# Reshaping a minibinder against an Aureimonas HPt domain-containing protein

This site on an HPt domain-containing protein from Aureimonas poses a mixed chemical problem. Its helices expose leucine, isoleucine and alanine among glutamines, an asparagine and charged residues. A binder must cover the nonpolar surface while leaving the polar groups with partners or access to water. All structures and rankings here are predictions, and no experiment supports them.

Target sequence, possibly one domain of the protein: MNQRRRVLDRQSGETAEAARPSRARPIDLVHLAGQTLGDRALEREILGLMAIQVEQCSARLGTANDGERRSLAHAIKGAARNIGAFALADRAEVSENHPGDSLATASLLAEMQRTGAFIRTLLG

Starting binder sequence: DLRERFERVFQRLIDKAMEKYGLDVKREVKREGPNSVEYEVELQAGDLVRRFVLRVSEEPDPSDPDSPDDDYFFELFIEQ

The 80-residue binder meets the site with its first helix, its fourth strand and the loop preceding that strand. Each variant is made from, and compared with, the best design so far, called the incumbent. Residues belong to the binder unless marked as the target's.

## F74->Q and F77->A

With F74->Q and F77->A, predicted affinity falls sharply. In the starting strand, F74 lies against target Q53 and hydrogen-bonds to it through the backbone, while F77 grazes target N82. The variant cannot be placed reliably. Removing two aromatic rings may weaken the strand's packing, though their effects cannot be separated.

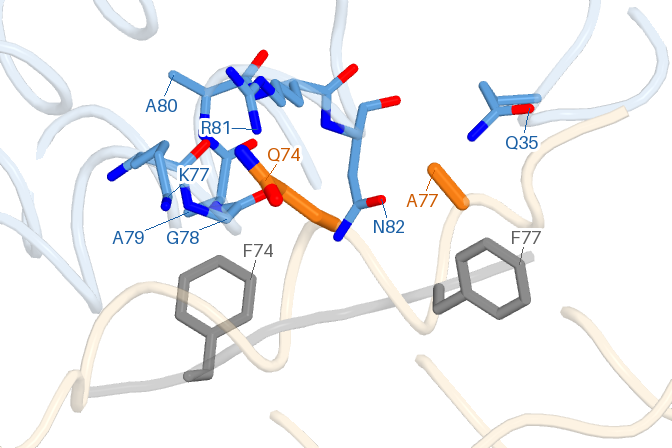
F74->Q and F77->A overlaid on the earlier pose near target Q35 and K77 through N82, with old side chains gray, new ones orange and target residues blue. Only one of the repeated predictions is pictured each time, with dashes for its possible hydrogen bonds; only those that persist from model to model count as bonds in the text.

## F6->Y and E59->Y

The modelled interface improves with F6->Y and E59->Y, and this variant becomes the incumbent. On the helix, Y6 keeps the contact with target L49 and adds target Q53. In the loop, E59 only brushes target R60, whereas Y59 makes a backbone hydrogen bond to it and covers target S71, L72 and A75. A ring plausibly suits this largely nonpolar patch better than a carboxylate, but either mutation could supply the gain.

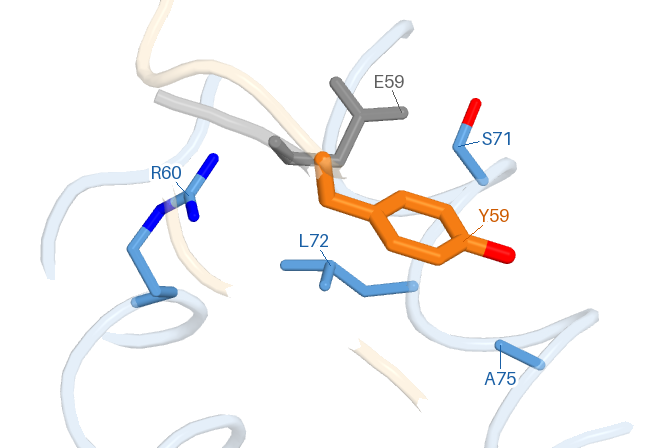
E59->Y beside target R60, S71, L72 and A75.

## K16->R and Y59->F

K16->R with Y59->F ranks about the same, so the incumbent stays. R16 gives up the lysine's contact with target D39 but hydrogen-bonds to the backbone of target L37. F59 reproduces the tyrosine's contacts, suggesting that the hydroxyl matters little here. Elsewhere, L76 loses touch with target I46.

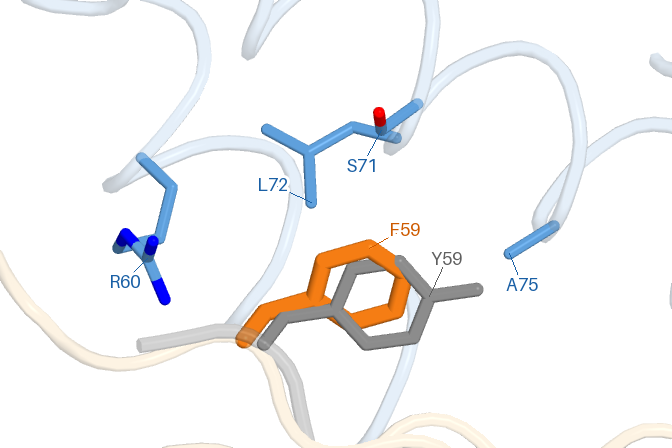
Y59->F beside target R60, S71, L72 and A75.

## P62->E and F73->V

Predicted affinity holds level with P62->E and F73->V, and the pair is set aside. Loop position 62 loses a glancing contact with target E68. On the strand, F73 spans target Q53, C57, A75 and I76, while valine reaches only target C57 and A75. A smaller hydrophobe appears adequate.

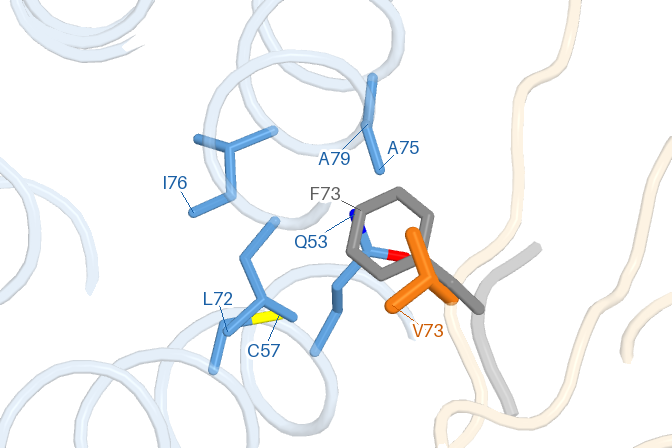
F73->V among target Q53, C57, A75 and I76.

## F73->Y and F77->W

F73->Y and F77->W leave the ranking essentially unchanged and are not kept. Y73 trades target I76 for target L72, and the larger W77 rests against target N82. Y6 meanwhile loses target Q53, so gains and losses may cancel.

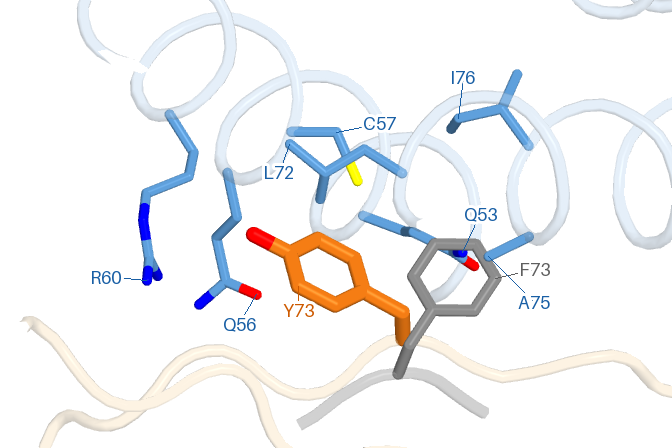
F73->Y among target Q53, C57, L72, A75 and I76.

## V9->A and A17->S

By the model, the V9->A and A17->S variant is about as likely to bind as the incumbent, which remains. V9 sits against target I46 and L49, whereas alanine only skims target L42 and L49. Position 17 stays at the fringe of target L37, and Y6 loses target Q53. The contacts do not explain why thinner packing costs so little.

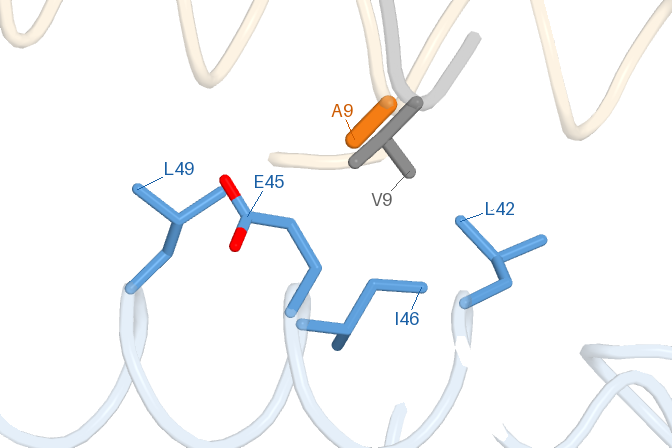
V9->A facing target L42, E45, I46 and L49.

## Y6->F, V9->I, F73->H and L76->R

This combination is expected to be a much weaker binder and has no dependable pose. In the incumbent, all four positions contact nonpolar residues, among them target I46, L49 and I76. Putting a charged arginine where L76 meets target I46 is one plausible cause, although nothing isolates it.

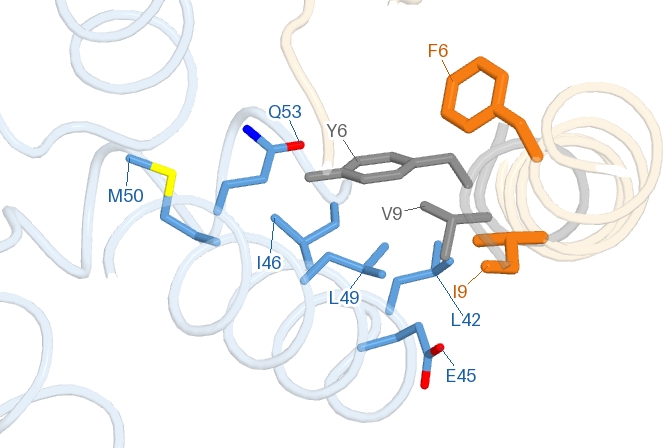
V9->I and Y6->F overlaid on the earlier pose near target I46, L49 and Q53.

## Y59->E, D71->Y, F73->W and Q80->I

The modelled interface deteriorates under these four mutations. Returning to E59 gives up the patch around target L72, and Y71 forfeits the aspartate's salt bridge to target R60. W73 retains only target A75, while L76 loses target I46. Position 80 has no lasting contact in either form. The loop's lost grip probably contributes to the decline.

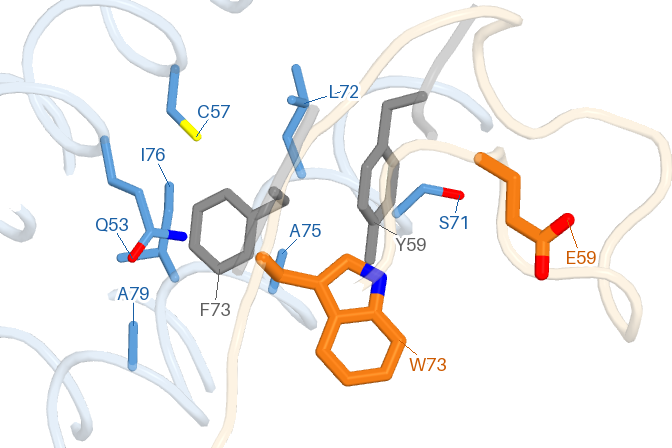
F73->W and Y59->E near target C57, S71, L72 and A75.

## L2->I and P62->T

L2->I and P62->T make no appreciable difference to predicted affinity and are left behind. At the start of the helix, isoleucine meets target I52 just as leucine does. T62 gains a hydrogen bond to target E68, but such a bond may do little more than replace one to water.

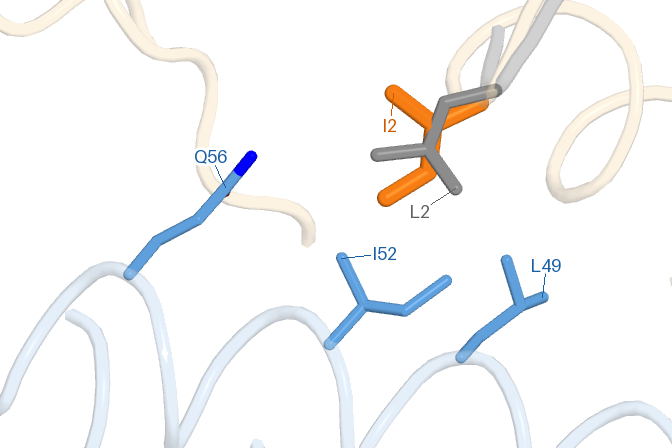
L2->I near target L49, I52 and Q56.

## V9->K, Y21->F, D61->N and F77->P

This variant ranks far worse, and its binding geometry is uncertain. D61->N removes a negative charge near target E68, and Y21->F keeps a ring at the position facing target L37. The other mutations look riskier: lysine brings charge toward target I46 and L49, and proline removes a backbone hydrogen-bond donor from the strand.

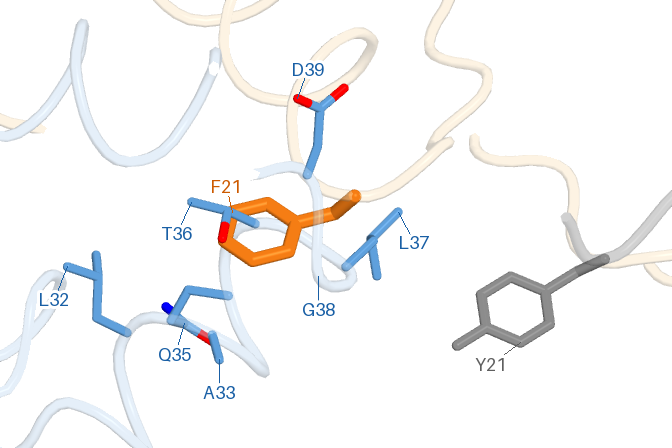
Y21->F overlaid on the earlier pose near target Q35, T36 and L37.

## V9->I, L13->E, F73->M and F74->M

Predicted affinity drops steeply with this set, leaving no trustworthy pose. In the incumbent, helix residue L13 nestles against target T36 and L42, where burying a glutamate could be costly. The strand also loses two rigid rings and position 9 grows, so the cause remains open.

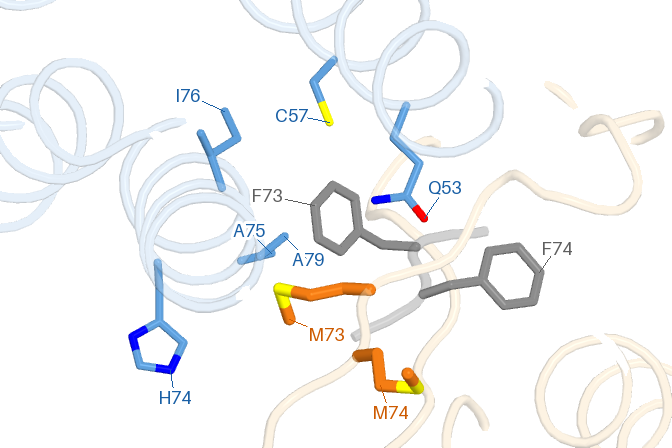
F73->M and F74->M overlaid on the earlier pose near target Q53, C57, A75 and A79.

## L13->K, K20->R, F73->I and F74->L

By the model, these mutations make binding far less likely, and no reliable arrangement emerges. K20 is only marginally in contact with target L37 beforehand. As in the previous variant, position 13 becomes charged while positions 73 and 74 lose their rings. Either charge may be unwelcome beside target L42, but the strand mutations could also explain both results.

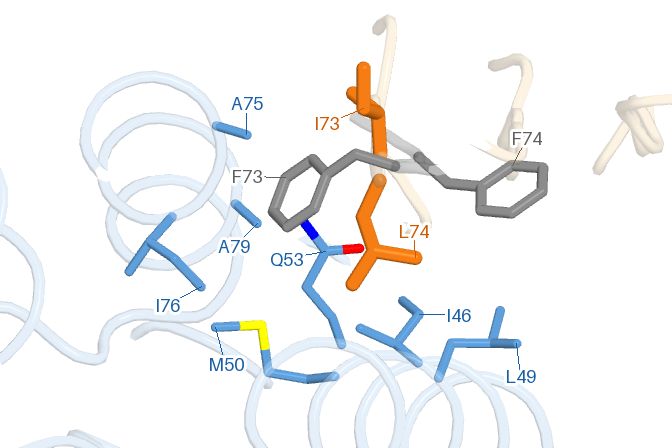
F73->I and F74->L near target Q53, A75, I76 and A79.

## A17->Y and P60->S

A17->Y with P60->S ranks better, and both are carried forward. Alanine scarcely reaches target L37, but Y17 lies across target Q35 and L37 and hydrogen-bonds to that glutamine's backbone. K20 also settles against target L37.

There are costs. Positions 59 and 60 lose their backbone hydrogen bonds to target R60, Y59 leaves target S71, and L76 leaves target I46. The new helix contacts seem to outweigh these losses.

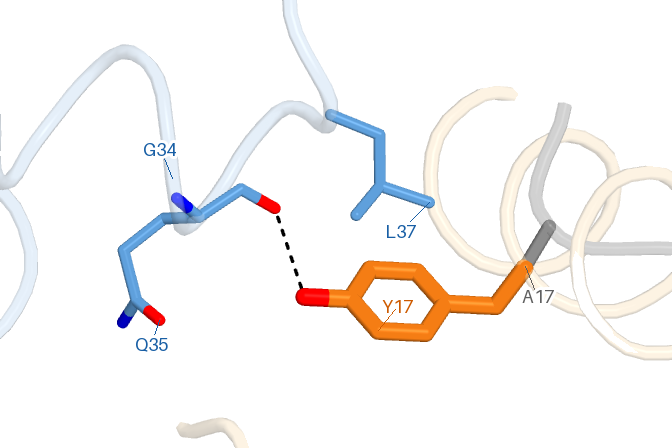
A17->Y beside target G34, Q35 and L37.

## P62->E, F74->Y, E75->N and F77->Y

Predicted affinity rises, and all four mutations enter the incumbent. Whereas E75 simply rests on target A75, N75 hydrogen-bonds to that residue's backbone and to target N82, and also contacts target A79. A short, neutral amide, able to donate and accept hydrogen bonds, plausibly fits this helix face better than a carboxylate.

Y74 keeps its backbone bond to target Q53 and adds packing there. Y77 loosens the contact with target G78, and position 62 stays clear of the target. The contacts point toward positions 74 and 75 without isolating either.

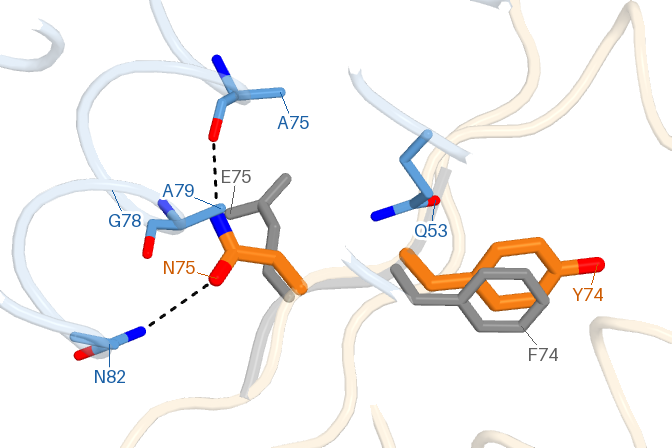
E75->N and F74->Y near target Q53, A75, A79 and N82.

## Y17->F, D61->N, D71->Q and Y74->H

The result is expected to be a weaker binder. Lacking a hydroxyl, F17 keeps target L37 but loses its hydrogen bond and packing with target Q35. Neutral Q71 cannot form the salt bridge to target R60. H74 shifts from target Q53 to target A75, while Y6 loses the former and F73 the latter. Position 61 stays out of contact. Several polar links vanish together, which probably explains the decline.

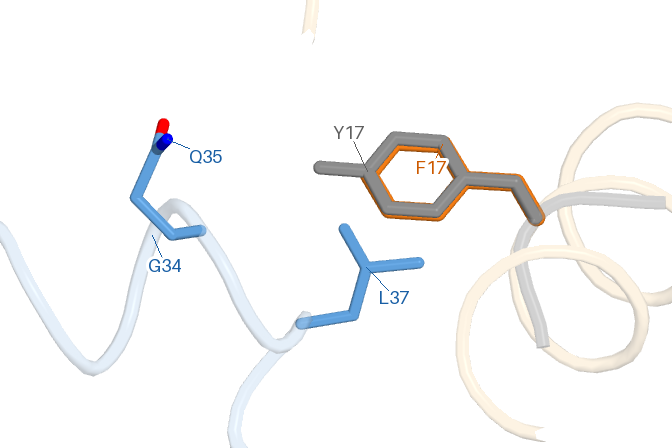
Y17->F beside target G34, Q35 and L37.

## Y21->F, Y59->N, D70->K and L76->K

Here the modelled interface deteriorates badly, with no credible pose. Y21->F is conservative, but N59 removes the ring covering target R60 and L72. K70 puts positive charge where the loop backbone bonds to target R60, and K76 replaces a hydrophobe where the strand backbone bonds to target N82. Lost packing and charge repulsion may both contribute.

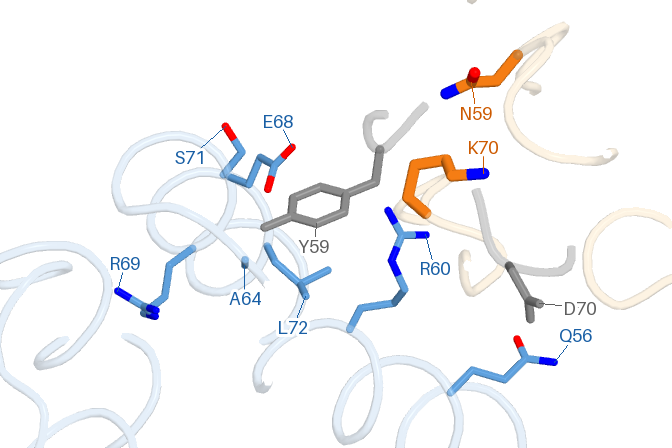
Y59->N and D70->K overlaid on the earlier pose near target R60, E68 and L72.

## K16->R and I78->V

The ranking hardly moves with K16->R and I78->V, so the incumbent stands. R16 exchanges a salt bridge to target D39 for a hydrogen bond to the backbone of target L37, perhaps an even trade. Near the strand's end, the shorter V78 only grazes target Q35, where isoleucine makes fuller contact.

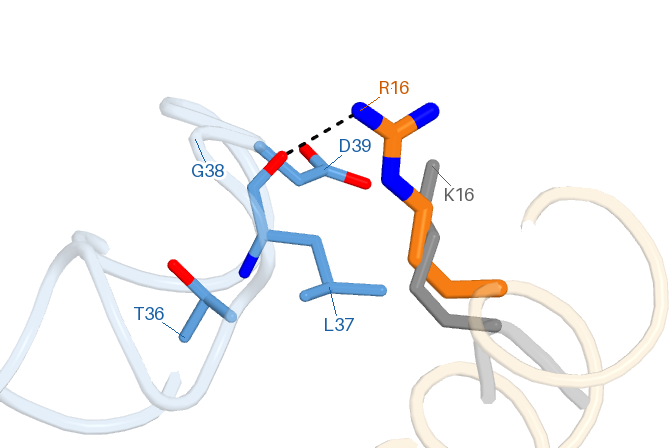
K16->R beside target T36, L37, G38 and D39.

## R5->I, Y6->F, K16->R and Y74->V

Together these mutations rank far worse. I5 still meets target L49, and R16 keeps the salt bridge to target D39 but loses its packing there and on target L37. At target Q53, F6 loses the tyrosine's hydrogen bond and V74 retains only its backbone bond. F73 also loses target Q53, and both F73 and N75 lose target A79. Since K16->R is tolerated in other variants, loosening around target Q53 is the likelier explanation.

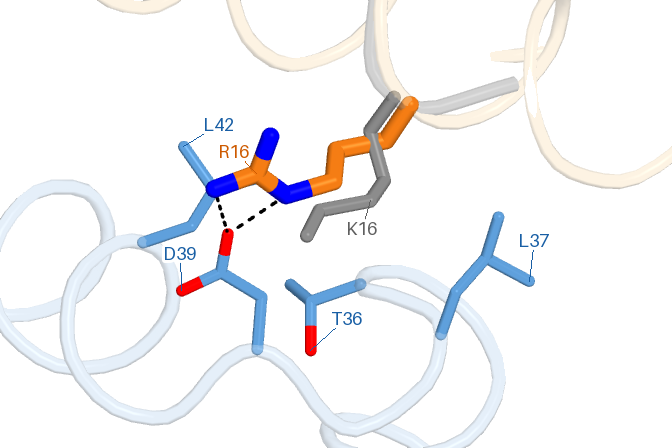
K16->R beside target T36, L37, D39 and L42.

## The resulting design

The best design carries F6->Y, A17->Y, E59->Y, P60->S, P62->E, F74->Y, E75->N and F77->Y. It ranks far better than the start, and its interface is predicted with confidence.

Final sequence: DLRERYERVFQRLIDKYMEKYGLDVKREVKREGPNSVEYEVELQAGDLVRRFVLRVSEYSDESDPDSPDDDYFYNLYIEQ

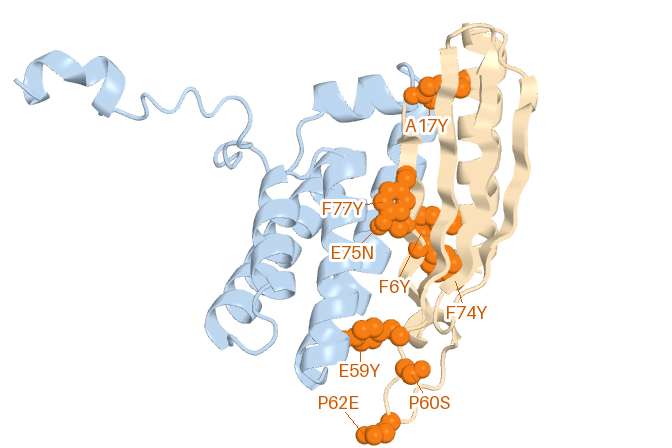
The final complex, with the target pale blue, the binder pale orange and side chains that differ from the start as orange spheres.

## What this target wants

Along the helix, the predictions favor nonpolar residues at positions 9 and 13, facing target L42, I46 and L49. They favor tyrosines at 6 and 17, which combine packing with hydrogen bonds to target Q53 and Q35, respectively. Lysine or arginine serves at 16.

In the loop, they favor an aromatic ring at 59 against target L72 and aspartate at 71 opposite target R60. On the strand, position 73 accepts phenylalanine, tyrosine or valine. The preferred arrangement continues with Y74 against target Q53, N75 bridging target A75 and N82, and leucine at 76.

Variants fare poorly in the model when they put charge at 9, 13 or 76, replace the phenylalanine or tyrosine at 74, or strip the loop's contacts with target R60. Because these mutations always arrive with others, each warning is an inference from combinations.